# Mutating a minibinder against a Barnesiella YopX family protein

The target was a YopX family protein from Barnesiella.

Target sequence: MNTSTKHRGLYRGKDIYNHWQYGYLVEDWIYGIDKEYIQVRESTVGICTGIEDRAGSPIYEGDTFEHQGHKFVVEYDPDCAGYVGKGIDKPTYQISGFDLHRMTMTGTIHD

Starting binder sequence: SSNLPRHPVVRPDPDLPPDQKVMTVEVEGLVLDVIITDEQFRRLMKLSRRDPEAFLAEIRRLAAEQGVRPRPRQ

In silico complex, binder last:
């Protein structure tokens, strides 16, 4: 499994314009590269998993993808002690965290 | 068209000491730029999440204390 430390400890959240803001999270504020704190909607906050998808993009909690005709959401599974792809229409169908790097993230549950 | 609404933003200012920043907040269609310390910002972050009404009241208080006049969005 490829793990990127480049985005470790980072978060995202949507601002009032529904634009994604990326950076360090303090309460419901994101501190980004331009040294500004921007308030985000707490319900949209997700942590970087430390995994890159097939396209090399960092995977965040709440990202979605399709696989074999099913749609999945990336979320933490305490039973697995890690992130998995959980089937949206079939929650018992899970994609192992070890296979997430083979998927292409195509959206989020906050779209 | 008008300027897009400003969500609360806190930024450094080269004319301020490093432990002070400018918070920009839109209130009733007007913009307030208030100076805050890092300590005040930590309290305001918690307040903005837990009691948004009290957050806005504190911003108005700081603006009054600092003699800040609201400005239209640009």
């Amino acid at each position: 499994m490829n793990t990127s430390t480049k985005h470790r400890g980072l978060y995202r959240g949507k601002d009032i314009y529904n634009h994604w803001q990326y950076g360090y999270l303090v309460e419901d504020w994101i501190y980004g590269i331009d040294k500004e704190y921007i308030q985000v909607r707490e319900s949209t906050v997700g942590i970087c998993t430390g995994i890159e998808d097939r396209a090399g993009s960092p995977i965040y909690e709440g990202d979605t993808f399709e696989h074999q005709g099913h749609k999945f959401v990336v979320e933490y599974d305490p039973d697995c002690a890690g992130y998995v792809g959980k089937g949206i229409d079939k929650p018992t169908y899970q994609i192992s965290g070890f296979d997430l790097h083979r998927m292409t993230m195509t959206g989020t549950i906050h779209d | 068209s008008s300027n897009l609404p400003r969500h609360p933003v806190v930024r450094p200012d080269p004319d301020l000491p490093p432990d002070q920043k400018v918070m920009t907040v839109e209130v009733e269609g007007l913009v307030l730029d208030v100076i805050i310390t890092d300590e005040q910002f930590r309290r305001l972050m918690k307040l903005s999440r837990r009691d948004p009404e009290a957050f806005l009241a504190e911003i108005r208080r700081l603006a009054a204390e600092q003699g800040v006049r609201p400005r239209p969005r640009q």

All structures and binding effects described here were predicted by computation, and none was measured.

## The first helix and the target's acidic residues

With R49->K, the binder was predicted to grip the target better. In the binder's first helix, arginine had formed salt bridges with target E27 and E42 and rested against D28. Lysine kept the positive charge and those salt bridges. Elsewhere, binder R6 gained salt bridges to target D34 and E36 and contact with I38, while binder H7 left target I16, so the benefit may have been indirect. This variant became the baseline.

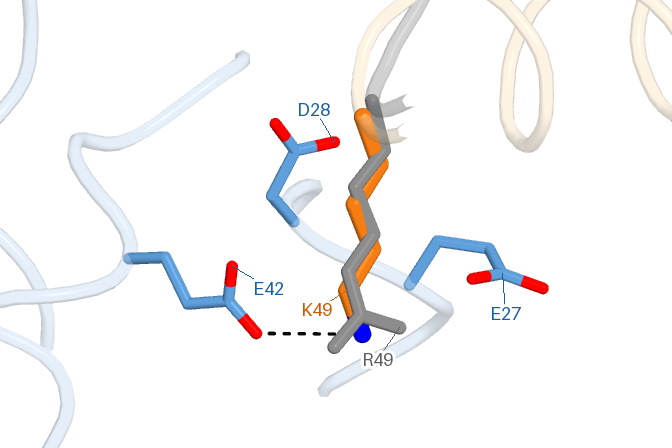
R49->K beside target E27, D28 and E42, with the old side chain in gray, the new one in orange and target residues in blue. The close-ups each come from a single predicted structure, whose polar contacts are dashed; the description keeps to bonds found in a majority of the models.

## The binder's strands

The model's output for H7->Y with R11->I was greatly impaired binding, and no reliable complex emerged. Both positions lay in the binder's first strand, where H7 had hydrogen-bonded to target Y17 and R11 had lain against target E36. Tyrosine added bulk, and isoleucine removed a positive charge beside an acid. Either could have been responsible.

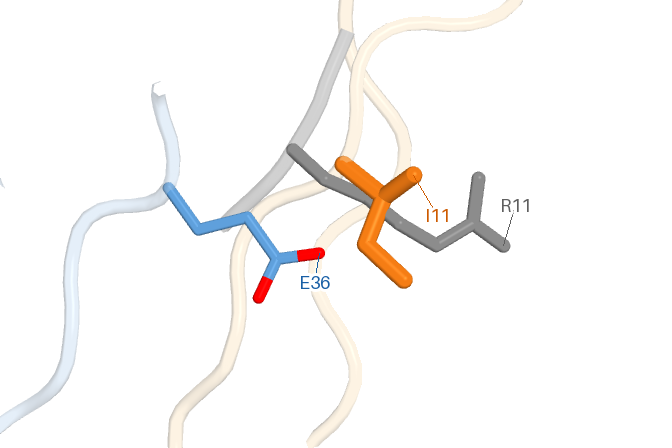
R11->I, overlaid on the baseline pose, beside target E36.

Against the baseline, V9->L with R11->E was predicted to be far weaker. Binder V9 had fitted against target E36 and I38, with binder R11 also touching E36. The variant could not be placed with confidence. Glutamate may have repelled target E36, or the larger leucine may have crowded the strand.

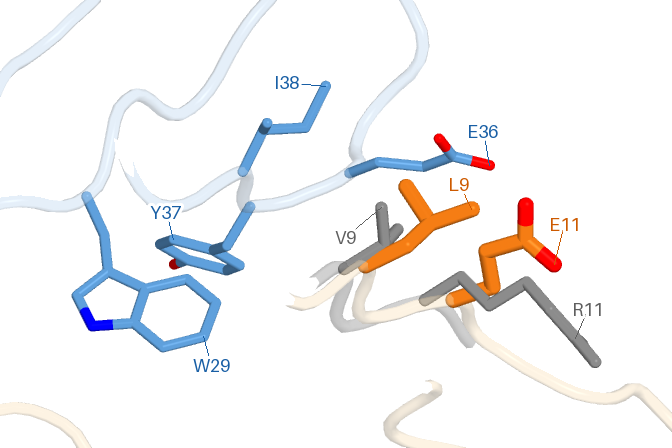
V9->L and R11->E, overlaid on the baseline pose, with target W29, E36, Y37 and I38.

M23->I was expected to weaken the complex. Methionine had reached from the binder's second strand to target W29, whereas the shorter, branched isoleucine only grazed that ring, suggesting that reach mattered as well as hydrophobicity. Binder R6 also lost its salt bridges, and added packing by binder H7 and S48 did not make up the difference.

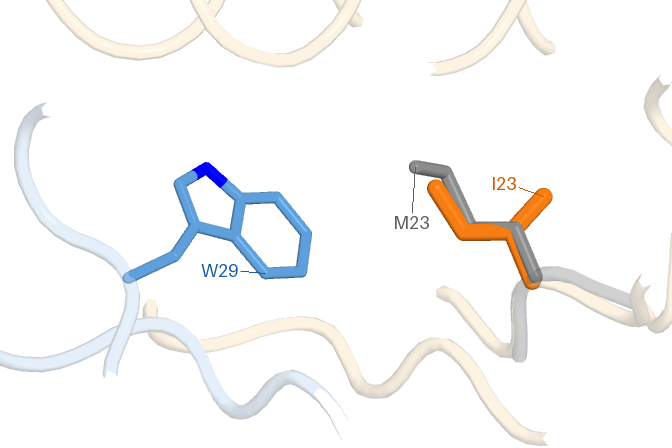
M23->I beside target W29.

## The middle of the first helix

Swapping in K46->N left a far weaker predicted binder, with no dependable binding position. Binder K46 had leaned on target E27 without forming a salt bridge. Asparagine was shorter and neutral, so the length of lysine, or its charge near an acidic loop, may have mattered more than that modest contact suggested.

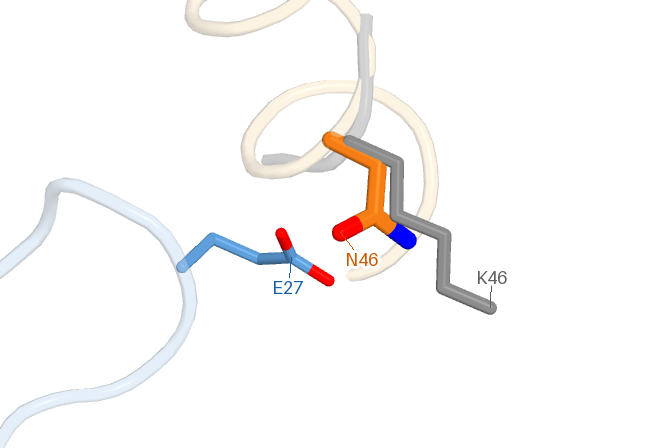
K46->N, overlaid on the baseline pose, beside target E27.

With F41->N and K46->T, the binder's modelled grip was far worse, and its placement became uncertain. The ring of binder F41 had nestled against target W29 and Y37, an aromatic surface that a small polar amide would probably cover poorly. Because changing K46 alone had already been costly, the loss could not be assigned to position 41.

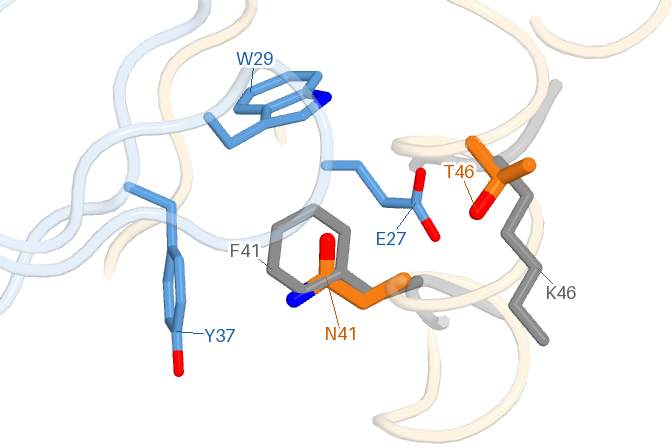
F41->N and K46->T, overlaid on the baseline pose, with target E27, W29 and Y37.

## The loop entering the first strand

For R6->P with H7->P, the model reported impaired binding. Binder P6 only brushed target Y17, giving up arginine's contacts with target D34, E36 and I38. Binder P7 sat against target D15, I16, Y17 and I38, but could not supply histidine's side-chain hydrogen bond. Binder E26 also lost its hydrogen bond to target Y17. The broader packing apparently did not repay these polar losses.

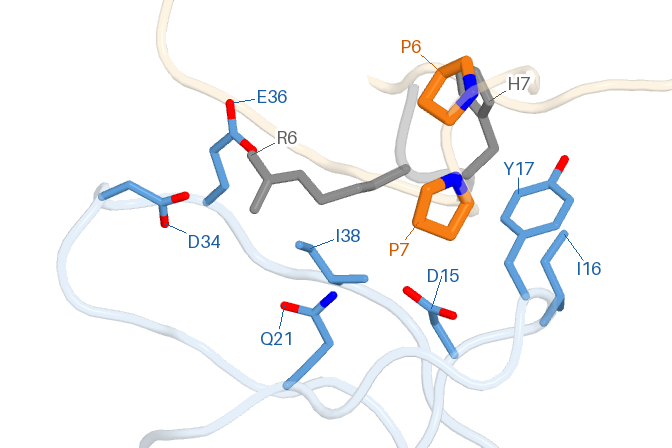
R6->P and H7->P among target D15, I16, Y17, D34, E36 and I38.

Compared with the baseline, R6->P alone was also computed to be weaker. Proline made only glancing contact with target I16, and arginine's salt bridges disappeared. Binder E26 again lost its bond to target Y17, and binder F55 parted from target W29. This proline was thus enough to hurt, perhaps by removing charge or stiffening the loop.

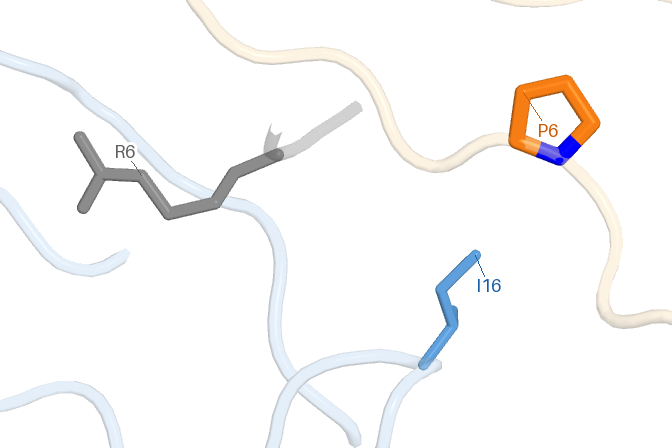
R6->P beside target I16, with the baseline binder overlaid on the new pose.

## Around target W29 and its neighbors

F41->L was expected to weaken the complex severely, and it yielded no trustworthy arrangement. Leucine kept this first-helix position hydrophobic but removed the flat ring that had met target W29 and Y37. As a lone mutation, it suggested that the site needed phenylalanine's size or aromatic shape.

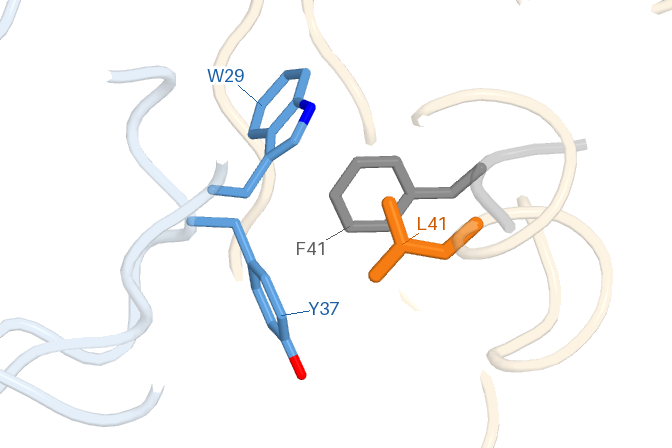
F41->L beside target W29 and Y37.

Introducing R6->Y and P8->Y produced a far weaker binder in the model, with no settled position on the target. Binder P8 had touched target W29 and Q39 and shared a backbone hydrogen bond with Q39. A bulky tyrosine might have disturbed that pairing, while the tyrosine at position 6 could not replace arginine's salt bridges. Their effects could not be separated.

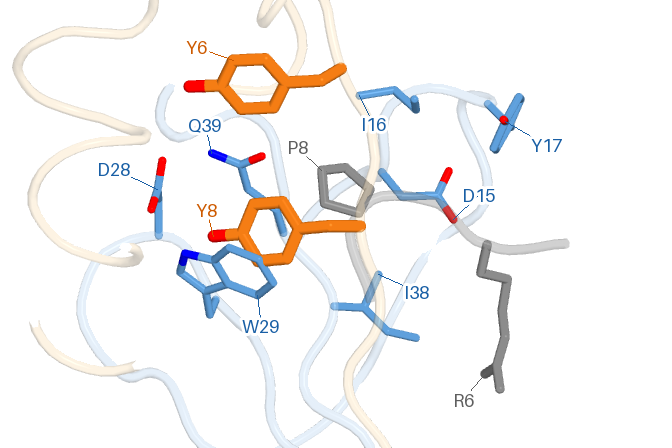
R6->Y and P8->Y, overlaid on the baseline pose, with target residues including Y17, W29, I38 and Q39.

With K49->N, the binder was predicted to hold the target far less well, and the bound structure was unreliable. Both lysine and arginine at this position had formed salt bridges with target E27 and E42. Short, neutral asparagine could not, which pointed to a need for a long, positively charged side chain.

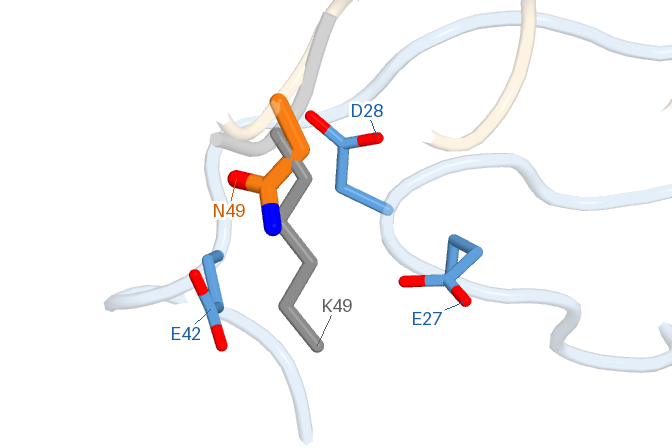
K49->N beside target E27, D28 and E42.

The computed result for P12->L with S48->A was sharply impaired binding. Binder P12, in a loop, had skimmed target K35, whereas leucine met target Y31. Alanine lacked the hydroxyl through which binder S48 had bonded to target W29 and Q39. Despite new contacts from binder P5 and H7, binder P8 lost its backbone bond to target Q39 and binder R6 its salt bridge to target D34, suggesting that the strand had shifted.

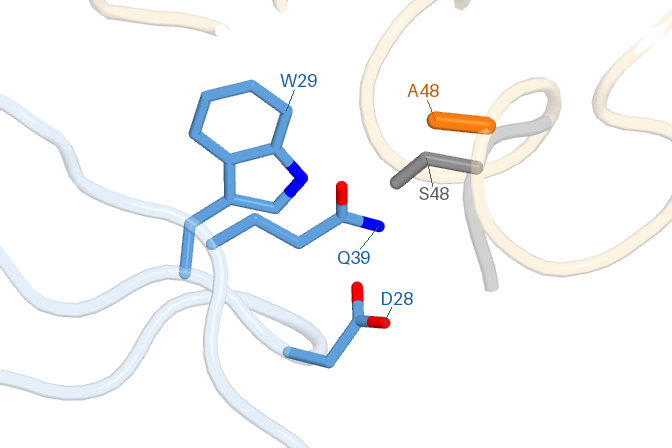
S48->A beside target D28, W29 and Q39.

Relative to the baseline, R6->N with F55->Q came out far weaker in the prediction, without a credible complex. F55, in the binder's second helix, had helped cover target W29. Glutamine put a polar group in place of that ring, while asparagine removed the charge facing target D34 and E36. Either loss could have contributed.

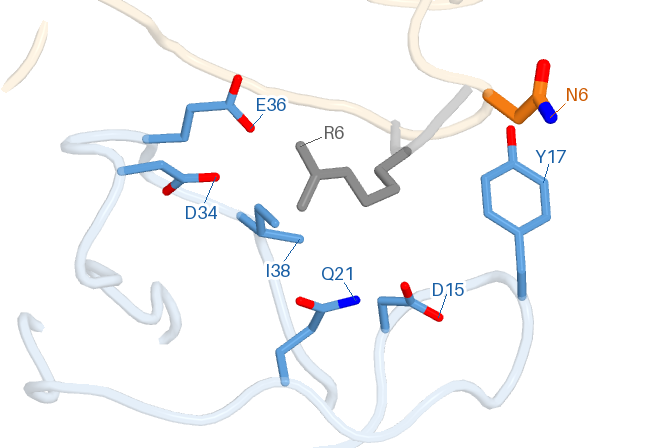
R6->N among target D15, Y17, Q21, D34, E36 and I38.

M23->I with F41->K was expected to weaken the complex greatly, and the binder's position was left unresolved. Both original side chains had touched target W29, and each position had already proved sensitive alone. Lysine probably added the cost of putting a charge against the aromatic surface of target W29 and Y37.

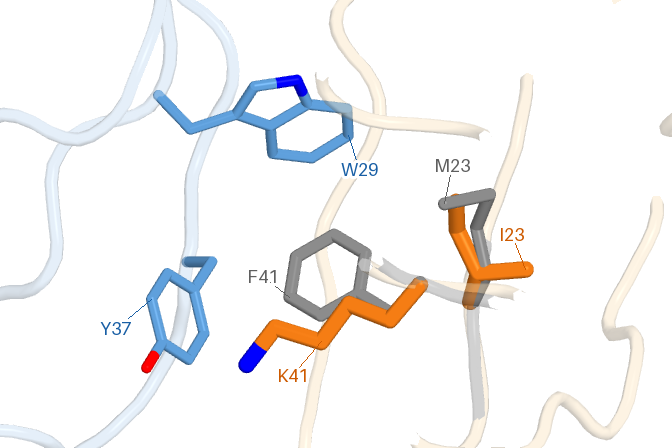
M23->I and F41->K, overlaid on the baseline pose, with target W29 and Y37.

Once S48->N and F55->K were swapped in, the binder ended up far weaker by prediction, with no convincing fit. Binder S48 had hydrogen-bonded to target W29 and Q39, and binder F55 had adjoined that same tryptophan. A larger polar group at one site or a charge at the other may have disrupted this arrangement.

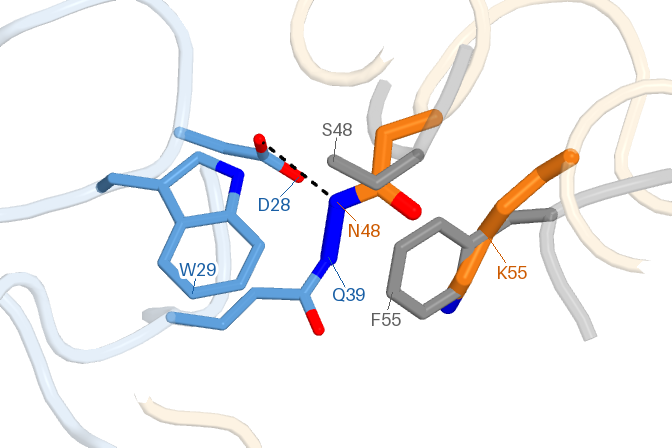
S48->N and F55->K with target D28, W29 and Q39.

## The contacts with target Y17 and Q39

With H7->M, the binder was modelled as gripping the target better. Methionine stayed against target Y17 but gave up histidine's hydrogen bond, which was evidently dispensable. A flexible, nonpolar chain may have fitted the tyrosine ring more comfortably, although no new contact explained the gain. H7->M joined R49->K in the baseline.

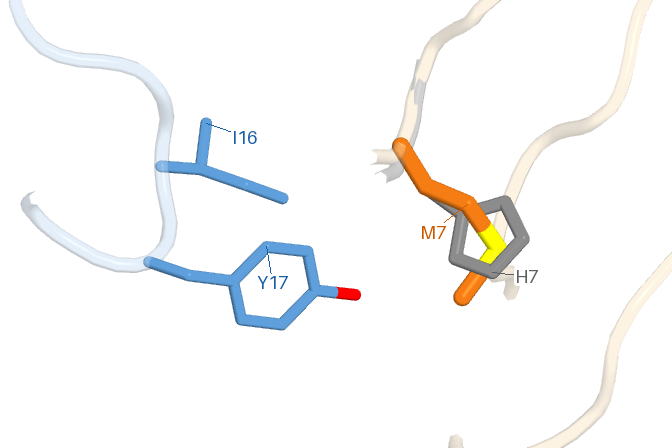
H7->M beside target I16 and Y17.

For P8->L with R69->E, the model returned heavily impaired binding. Binder L8 retained proline's contacts with target W29 and Q39, including the backbone bond, and binder loop position 69 had no steady contact before or after. Elsewhere, binder M7 and R73 gained packing, but binder R6 lost its salt bridges and binder L4 left target H19. Reversing a charge against an acidic target might have hurt from a distance, but the local contacts did not explain the result.

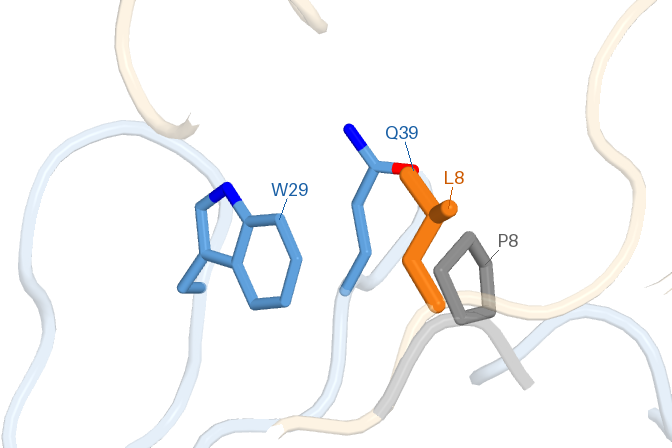
P8->L with target W29 and Q39, with the baseline binder overlaid on the new pose.

Set against the baseline, R6->M with P8->L was predicted to be stronger. Binder L8 again preserved the contacts with target W29 and Q39. Binder M6 hardly reached target I16, but neighboring M7 spread onto target D15 and I16. That packing may have helped offset several losses: arginine's salt bridges, binder L4 against target H19, binder M45 against target Y37, and the bond from binder S48 to target W29. Neither mutation was tested alone, and both entered the baseline.

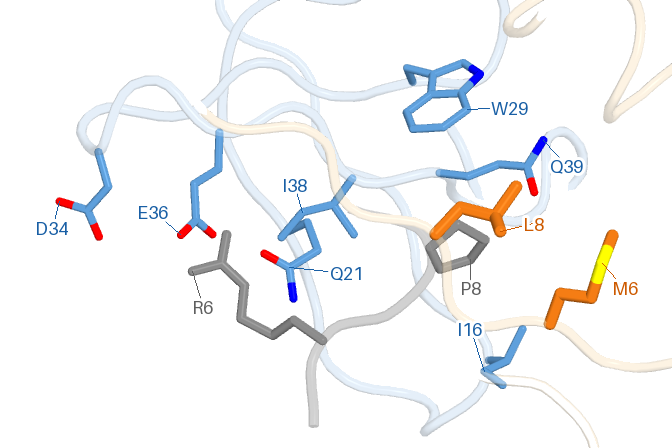
R6->M and P8->L among target I16, W29, D34, E36, I38 and Q39.

S48->N was expected to weaken the new complex substantially. Asparagine kept serine's hydrogen bond to target Q39, but binder M45 and K46 both lost contact with target E27. The larger side chain may have nudged the first helix away from that loop. Serine was retained.

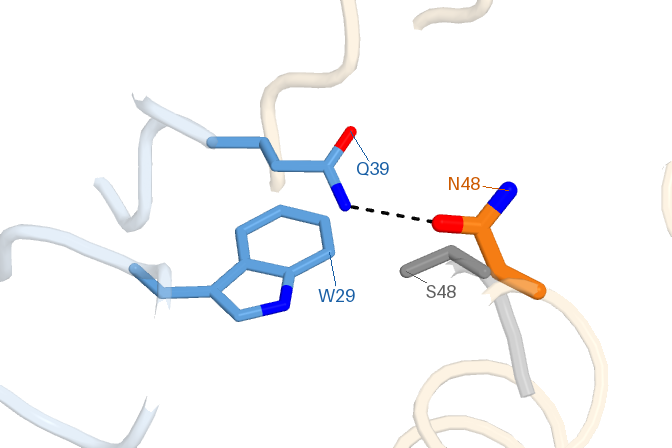
S48->N beside target W29 and Q39.

## The whole interface

The best design carried R6->M, H7->M, P8->L and R49->K. It had a confidently modelled interface and was predicted to bind far better than the starting binder.

Final binder sequence: SSNLPMMLVVRPDPDLPPDQKVMTVEVEGLVLDVIITDEQFRRLMKLSKRDPEAFLAEIRRLAAEQGVRPRPRQ

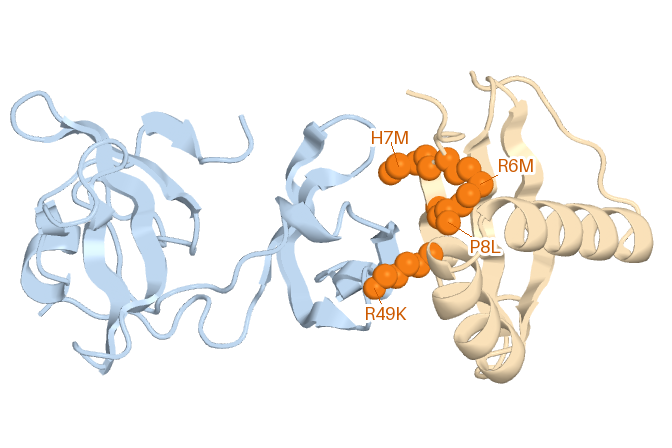
The final complex, with the target in pale blue, the binder in pale orange and side chains that differ from the start as orange spheres.

The predictions favored a binder strand paired through the backbone, with L8 bonded to target Q39 and V10 to target Y37. Methionine suited binder position 7, against target D15, I16 and Y17, while binder E26 hydrogen-bonded to that tyrosine. Binder V9 and R11 remained beside target E36, though they were changed only in double mutants. Binder M6 and L8 were favored as a pair, so the salt bridges from position 6 were not essential.

Around target W29, the predictions favored hydrophobic cover, especially phenylalanine at binder position 41 and methionine over isoleucine at 23, with binder L8, V10 and M45 also lining the ring. Facing target E27, D28 and E42, they favored long, positive lysines at binder positions 46 and 49, with a small, hydrogen-bonding serine at 48 directed toward target Q39. The clearest binder changes to avoid were proline at 6, isoleucine at 23, loss of the ring at 41, and asparagine at 46, 48 or 49.